# Side-chain preferences at a nanobody interface with TFB5

Target sequence: MVKAIKGALIECDPSIKQIIIRLNRESNFIIQEIDDNTLFIDNKYIRRIEEETERMLSYIVKKNFE

Starting nanobody sequence: EVQLVESGGGLVQPGGSLRLSCAASRFTISKYPMYWVRQAPGKGLEWVSEINQDGSYTKYPDSVKGRFTISRDNAKNTLYLQMNSLRPEDTAVYYCAAGIDLGFFRVLQLGGPYRGQGTLVTVSS

Modelled complex:
Amino acid sequence: MVKAIKGALIECDPSIKQIIIRLNRESNFIIQEIDDNTLFIDNKYIRRIEEETERMLSYIVKKNFE
Amino acid sequence: EVQLVESGGGLVQPGGSLRLSCAASRFTISKYPMYWVRQAPGKGLEWVSEINQDGSYTKYPDSVKGRFTISRDNAKNTLYLQMNSLRPEDTAVYYCAAGIDLGFFRVLQLGGPYRGQGTLVTVSS
Repeated sequence: MVKAIKGALIECDPSIKQIIIRLNRESNFIIQEIDDNTLFIDNKYIRRIEEETERMLSYIVKKNFE
Repeated sequence: EVQLVESGGGLVQPGGSLRLSCAASRFTISKYPMYWVRQAPGKGLEWVSEINQDGSYTKYPDSVKGRFTISRDNAKNTLYLQMNSLRPEDTAVYYCAAGIDLGFFRVLQLGGPYRGQGTLVTVSS
């Protein structure tokens, strides 16, 4: 019987949640989609998700000003 | 490096009460929103309560509203959960967590690498 928690809860805006779901296609780190603002994820990916979300949002902003 | 230690769980009959405590070390909880979450056997995580930094705002899901009261004593660096009118469905391991903002999302950290502890509440006849 396994009872250990293996992850972290992430609260975020729904638009950010959709970015994270898109990133999940490559690494499959989402354990549970809890609601519109909440994901339960493999905690090993927290820093990677932060970095990739920042990169993606920075690209979108740069594109809009060119 | 952040350590949160939960205590106060136990076996209680339906309708009973328990008070959980969460003692923090290596950081000052007054700077963070704090949470209680729980995990029933064989189920996913469920948030149970939220309190802002000075205690002026609290939030509960409908499943526990009116029965549970979150509070904090920032001078003692401790978080509490008063649970009244307990029901069998409240049976779970209870964990406290600090909300850590990472720019675009908030992470609810349950202690170091998650240690598999928490405090067990069993509500049974």

The target is subunit TFB5 of general transcription and DNA repair factor IIH, from Nematocida, and the binder is a 125-residue nanobody. Residues are numbered sequentially along each chain, not by an antibody scheme. All structures described here are computer models, and every effect on binding is calculated from them rather than measured.

The site combines a β-strand of the target, running from Ala8 to Glu11, with an adjoining helical surface. In the starting design, the binder's third complementarity-determining region (CDR3) forms backbone hydrogen bonds with the strand and lays hydrophobic side chains against the helices, while framework residues cover target Ile5, Leu9 and Phe40. Each variant is compared with the parent, meaning the best design up to that point.

## The strand pairing and the aromatic pair

If the binder takes on Arg106→Leu, its engagement with the target will likely be impaired. In the parent, this CDR3 arginine makes a backbone-to-backbone hydrogen bond with target Glu11, whereas the variant cannot be placed reliably on the target. Leucine has the same backbone groups, so that bond alone does not explain the result. A long, positively charged side chain may simply be better suited to the neighbourhood of a glutamate.

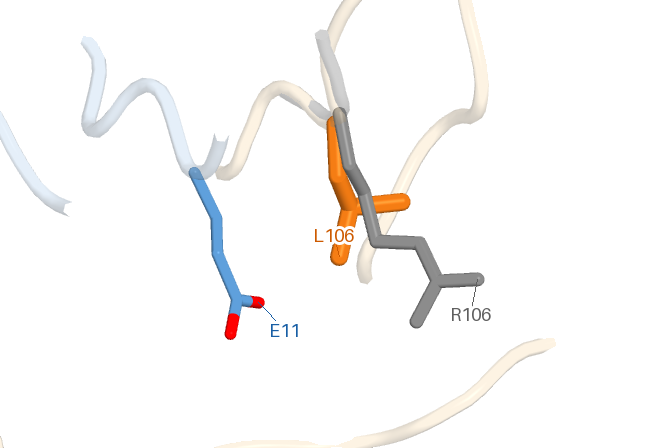
Arg106→Leu beside target Glu11, with the old side chain in gray, the new one in orange and the target in blue. Throughout, dashed lines are the polar contacts of just the one model drawn; a bond that most other predictions lack is treated as absent in the text.

Phe104→Arg + Phe105→Asn likely makes a poorer binder than the parent. Binder Phe104 originally rests on target Ile16, Thr53, Glu54 and Leu57, and binder Phe105 on target Ile10, Cys12, Ile49 and Glu50. Modelling gives no dependable arrangement for the variant. Exchanging two aromatic rings for polar groups plausibly leaves this largely hydrophobic surface without a partner, although the cost cannot be divided between the two substitutions.

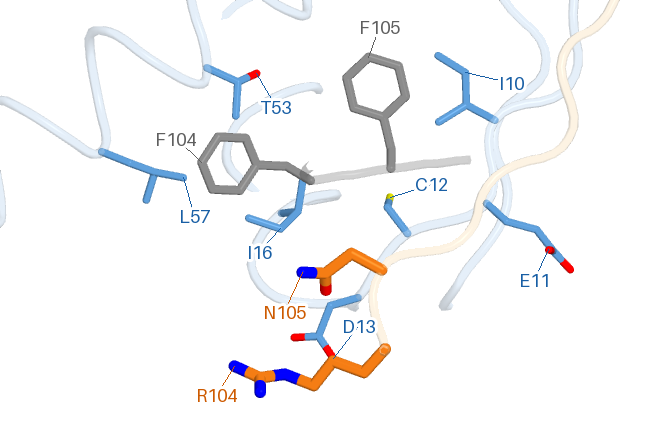
Phe104→Arg + Phe105→Asn laid onto the parent's pose, among target residues including Ile10, Cys12, Ile16, Thr53 and Leu57.

The Val107→Leu + Leu108→Trp variant, modelled with the target, is seemingly a weaker binder. In the parent, Val107 touches target Ile46, while Leu108 both packs against target Leu9 and hydrogen-bonds to its backbone. No convincing bound structure emerges after the change. The added bulk may keep the two backbones from pairing, but either substitution could be responsible.

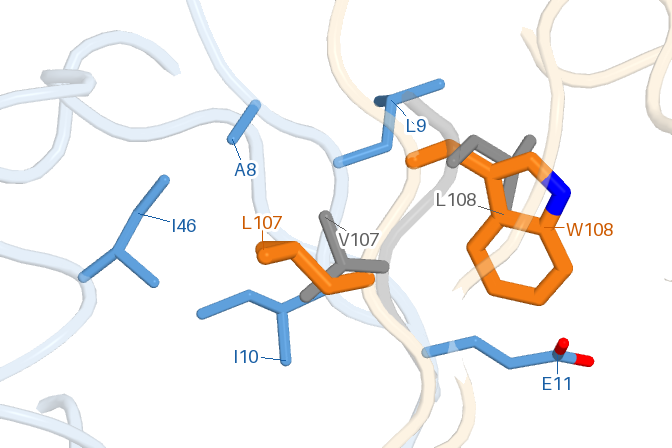
Val107→Leu + Leu108→Trp beside target Ala8 to Glu11 and Ile46.

As a result of Arg106→Phe, predicted affinity decreases. The parent's backbone bond to target Glu11 can no longer be assessed, because the binder's position becomes uncertain. An aliphatic and an aromatic replacement have now both fared worse than arginine, which suggests that hydrophobic side chains are unsuitable opposite this acidic residue.

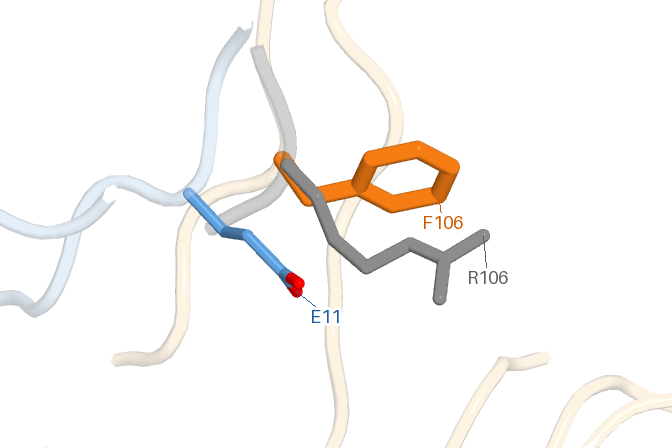
Arg106→Phe beside target Glu11.

The Phe104→Tyr variant probably binds the target better, and it becomes the parent. Like phenylalanine, the tyrosine lies against target Ile16, Glu54 and Leu57, though the contact with Thr53 drops out of this model. No new interaction accounts for the gain. One possibility is that a ring with a polar tip suits a patch where hydrophobic residues meet a glutamate.

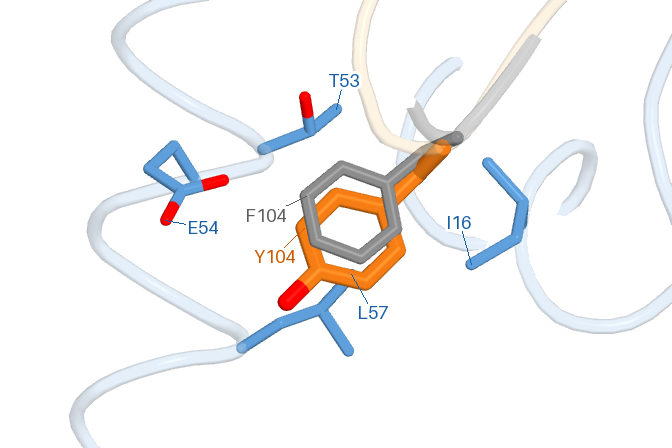
Phe104→Tyr against target Ile16, Thr53, Glu54 and Leu57.

## Around target Asn43 and Ile46

Gln109→Asp is expected to strengthen the complex with the target. The binder's glutamine only grazes target Gly7, Ala8 and Ile46, whereas the aspartate hydrogen-bonds to target Asn43 and settles against Ile46. Its shorter, less flexible side chain appears to hold a hydrogen-bond acceptor at a suitable distance from the asparagine. Asp109 is carried forward together with Tyr104.

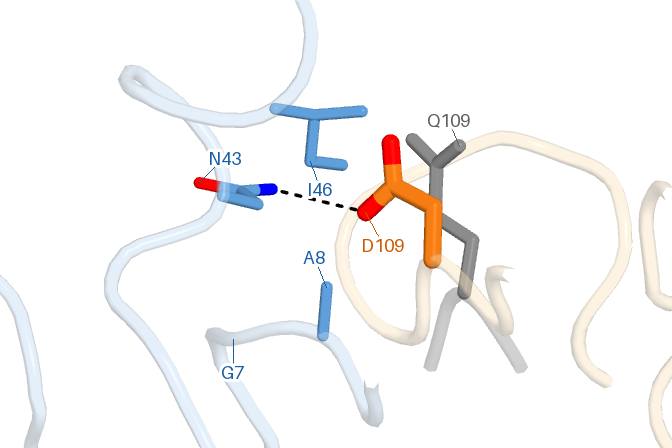
Gln109→Asp among target Gly7, Ala8, Asn43 and Ile46.

If the binder takes on Val107→Tyr, its engagement will likely be preserved. Both side chains contact target Ile10 and Ile46, so the larger ring seems to be accommodated without reaching new partners. Elsewhere, binder Trp47 meets target Leu9, binder Tyr57 hydrogen-bonds to target Glu11, and binder Lys59 forms a salt bridge with target Asp35. These gains may be offset in the framework, where Leu45 leaves target Leu9 and Phe40, and Tyr95 leaves target Ile5. The parent keeps its valine.

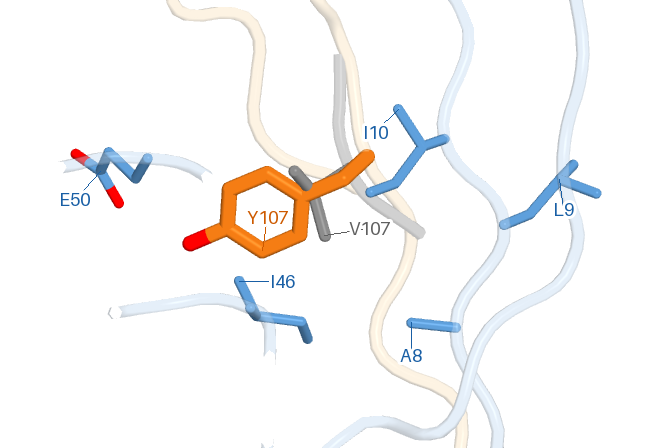
Val107→Tyr with target Ala8, Leu9, Ile10, Ile46 and Glu50.

Asp109→Gly likely gives a far poorer binder than the parent. Glycine has no side chain to reproduce the aspartate's contacts with target Asn43 and Ile46, and the model fails to settle on a trustworthy complex. Greater backbone freedom may add to the penalty by making the bound shape of CDR3 more costly to adopt.

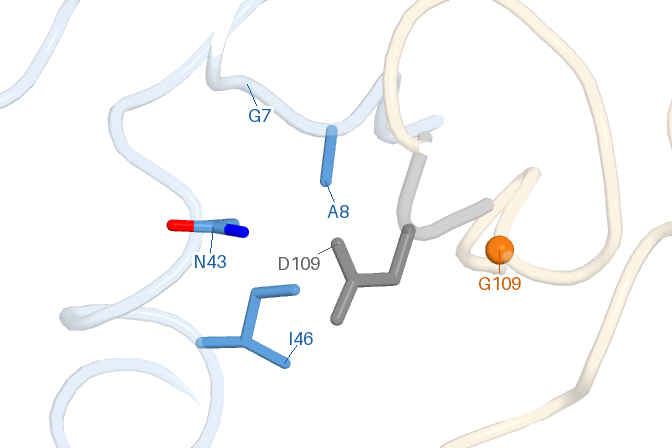
Asp109→Gly near target Gly7, Ala8, Asn43 and Ile46.

## The target's N-terminal loop and its neighbours

The modelled Gly112→Leu variant is seemingly a weaker binder. The binder's glycine brushes target Asn43, while the leucine finds no consistent partner. Binder Trp47 gains target Leu9 and binder Lys59 gains target Asp35 and Thr38, but binder Gln39 loses target Ile5 and binder Leu45 loses target Leu9 and Phe40. A similar exchange accompanies the neutral Val107→Tyr, so it offers little explanation. Glycine may instead allow a bend in CDR3 that leucine resists.

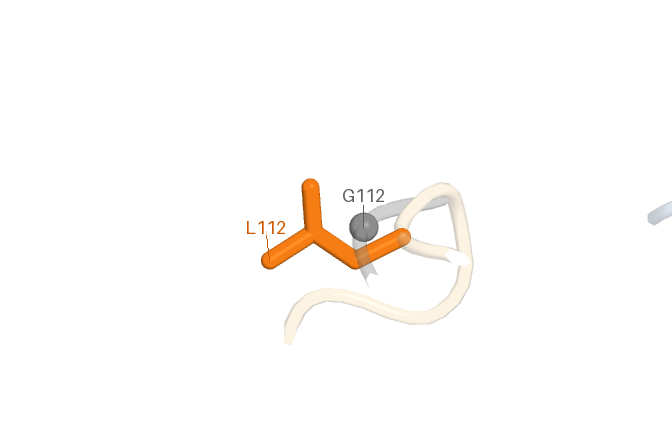
Gly112→Leu, with no target residue close enough to be drawn.

With Gly111→Asp, predicted affinity holds. The binder's glycine shares a backbone hydrogen bond with target Gly7, whereas the aspartate makes only glancing contact with target Lys6, Gly7 and Asn43. That bond thus appears dispensable, or else its loss is balanced by weak attraction to the lysine. The substitution is not retained.

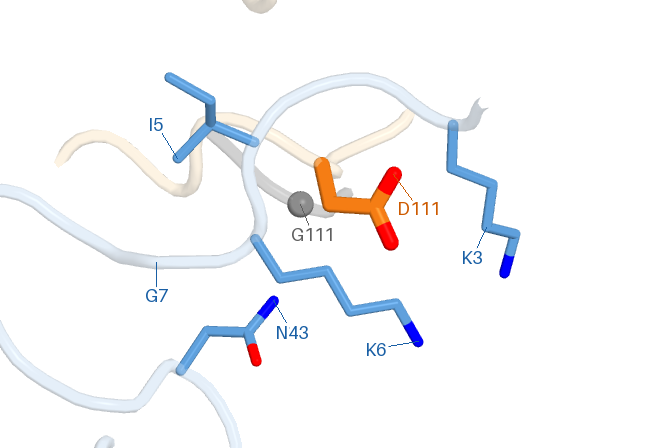
Gly111→Asp beside target Lys3, Ile5, Lys6, Gly7 and Asn43.

The Val107→Ile variant probably binds about as well as the parent, which stays unchanged. Isoleucine keeps the valine's contact with target Ile46 but not that with Ile10. Binder Trp47, Tyr57 and Lys59 engage as they do with Val107→Tyr, while binder Gln39 and Leu45 lose their packing. Taken together, the two single substitutions suggest that position 107 tolerates extra bulk without profiting from it.

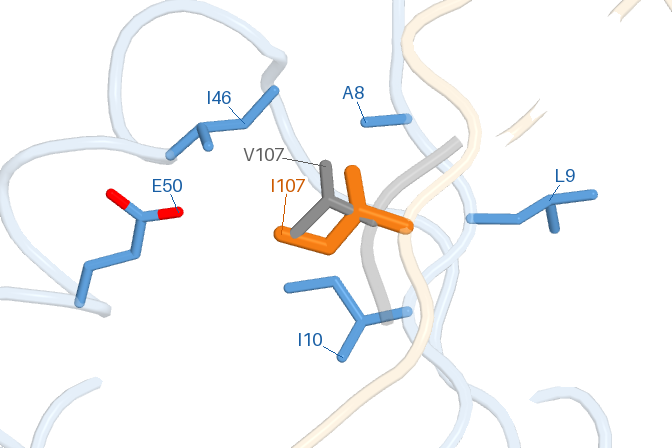
Val107→Ile with target Ala8, Leu9, Ile10, Ile46 and Glu50.

Leu110→Ile is expected to weaken the complex. The binder's leucine rests on target Ile5 and pairs through its backbone with target Gly7, but isoleucine merely skims target Lys6 and Gly7. Packing is also lost between binder Tyr95 and target Ile5, and between binder Asp109 and target Ile46. Because the two side chains are isomers, shape is the probable cause: isoleucine branches next to the backbone, where it may obstruct close pairing.

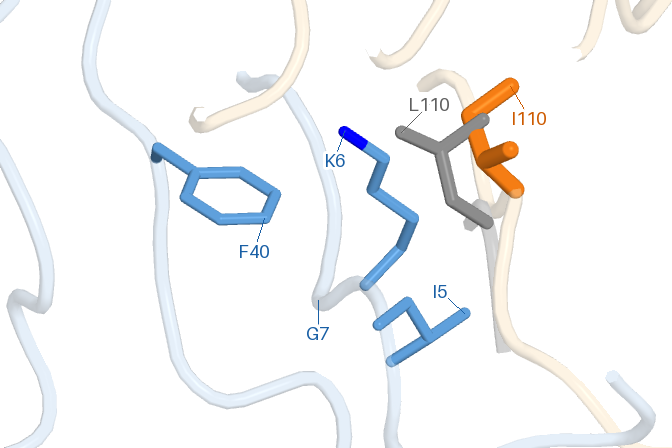
Leu110→Ile among target Ile5, Lys6, Gly7 and Phe40.

If the binder takes on Asp109→Ser, its engagement will likely be severely impaired. Serine maintains neither the hydrogen bond to target Asn43 nor the packing on Ile46. In addition, binder Leu110 loses its backbone bond to target Gly7, and binder Gln39 parts from target Ile5. Polarity alone therefore seems insufficient, and the aspartate's reach or charge may also help to position the neighbouring backbone.

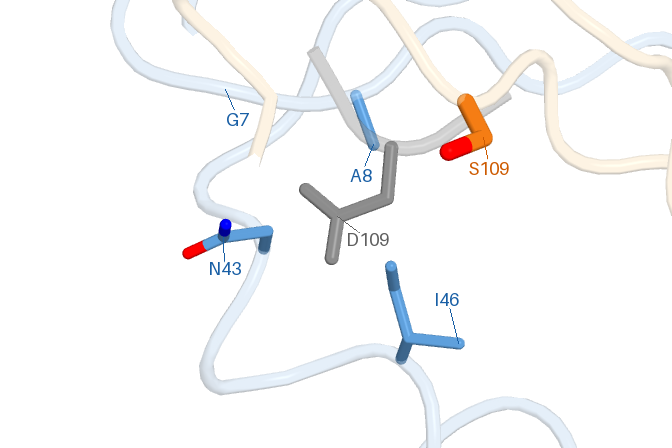
Asp109→Ser near target Gly7, Ala8, Asn43 and Ile46.

## Along the helical face, from target Asn43 to Glu54

Leu102→Pro likely yields a much poorer binder than the parent. Proline still touches target Glu50, as leucine does, but binder Tyr104 loses target Ile16 and binder Gln39 loses target Ile5. Since the local contact survives, the damage plausibly arises in the backbone. Proline restricts rotation and lacks an amide hydrogen, and either property could alter how CDR3 presents the nearby aromatic ring.

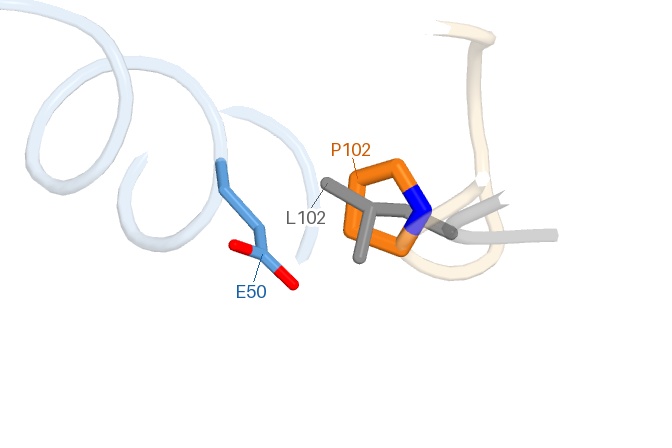
Leu102→Pro beside target Glu50.

The Gly103→Lys + Gly111→Met variant, modelled in complex with the target, is seemingly a stronger binder and becomes the parent. Binder position 103, previously without a stable partner, now forms a salt bridge with target Glu54. At position 111, methionine trades the glycine's backbone bond to target Gly7 for packing against target Lys6 and Asn43. Both changes are chemically reasonable, but neither is tested alone, so neither can take the credit. Binder Trp47, Tyr57 and Lys59 again gain contacts as Leu45 and Tyr95 lose theirs, an exchange that brings no predicted benefit with Val107→Tyr.

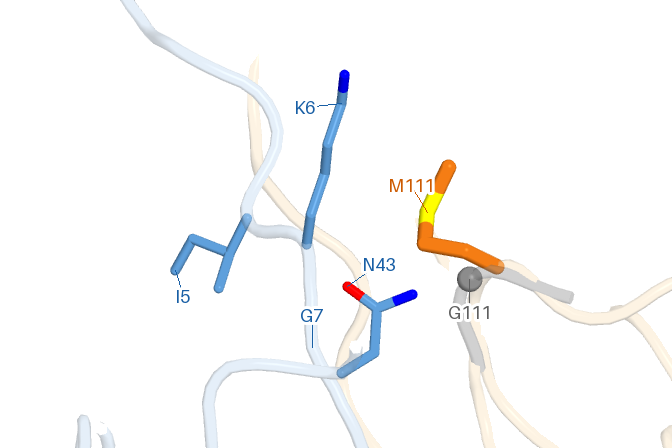
Gly111→Met beside target Ile5, Lys6, Gly7 and Asn43.

As a result of Asp109→Leu, predicted affinity decreases sharply. The parent's aspartate hydrogen-bonds to target Asn43 and lies against both Asn43 and Ile46, whereas leucine holds no lasting contact. The binder shifts on the target: its Trp47, Tyr57 and Lys59 lose their contacts with target Leu9, Glu11 and Asp35, while its Tyr35 bonds to target Glu11 and its Leu45 meets target Gln32 and Phe40. Leucine branches much as aspartate does, which points to the carboxylate as the important feature.

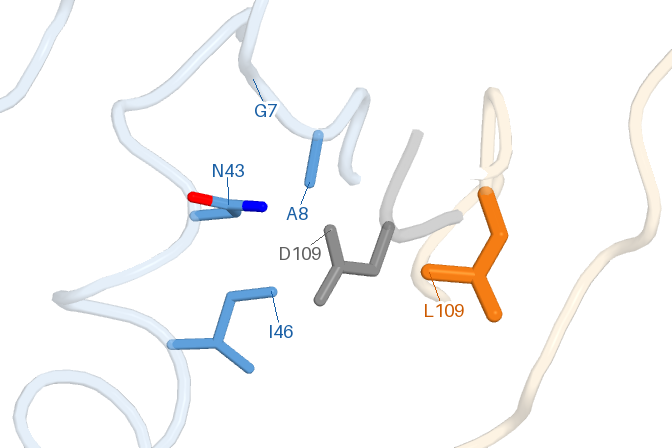
Asp109→Leu near target Gly7, Ala8, Asn43 and Ile46.

## The interface as a whole

The best design of the series has this sequence: EVQLVESGGGLVQPGGSLRLSCAASRFTISKYPMYWVRQAPGKGLEWVSEINQDGSYTKYPDSVKGRFTISRDNAKNTLYLQMNSLRPEDTAVYYCAAGIDLKYFRVLDLMGPYRGQGTLVTVSS

It carries Gly103→Lys + Phe104→Tyr + Gln109→Asp + Gly111→Met and is predicted to bind far better than the starting design, although confidence in its modelled interface is only moderate.

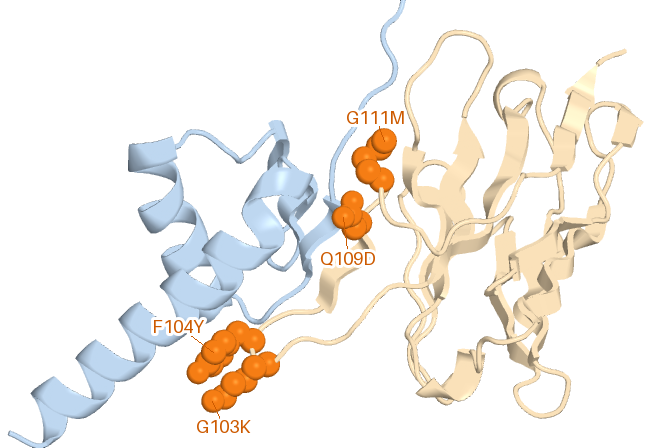
The whole final complex, with the target in pale blue, the binder in pale orange and the side chains that differ from the start as orange spheres.

The predictions favor a CDR3 that pairs with the target's backbone while covering the adjacent helical surface. Binder Arg106, Leu108 and Leu110 make the backbone bonds, to target Glu11, Leu9 and Gly7 respectively. Aromatic rings at binder positions 104 and 105 cover the hydrophobic patch, with tyrosine preferred at 104, where it also hydrogen-bonds to target Glu54 in the final model. The clearest preference is for aspartate at binder position 109, facing target Asn43: glutamine fares worse there, and glycine, serine and leucine far worse.

Around this core, binder Lys103 and Met111 are favored as a pair, and position 107 accepts valine, isoleucine or tyrosine. Outside CDR3, binder Trp47, Tyr57 and Lys59 supply further contacts whose individual value is untested. The predictions argue against proline at binder position 102, polar non-aromatic replacements for the two rings together, hydrophobic residues at 106, combined enlargement of 107 and 108, β-branched isoleucine at 110, and a bulky leucine in place of Gly112.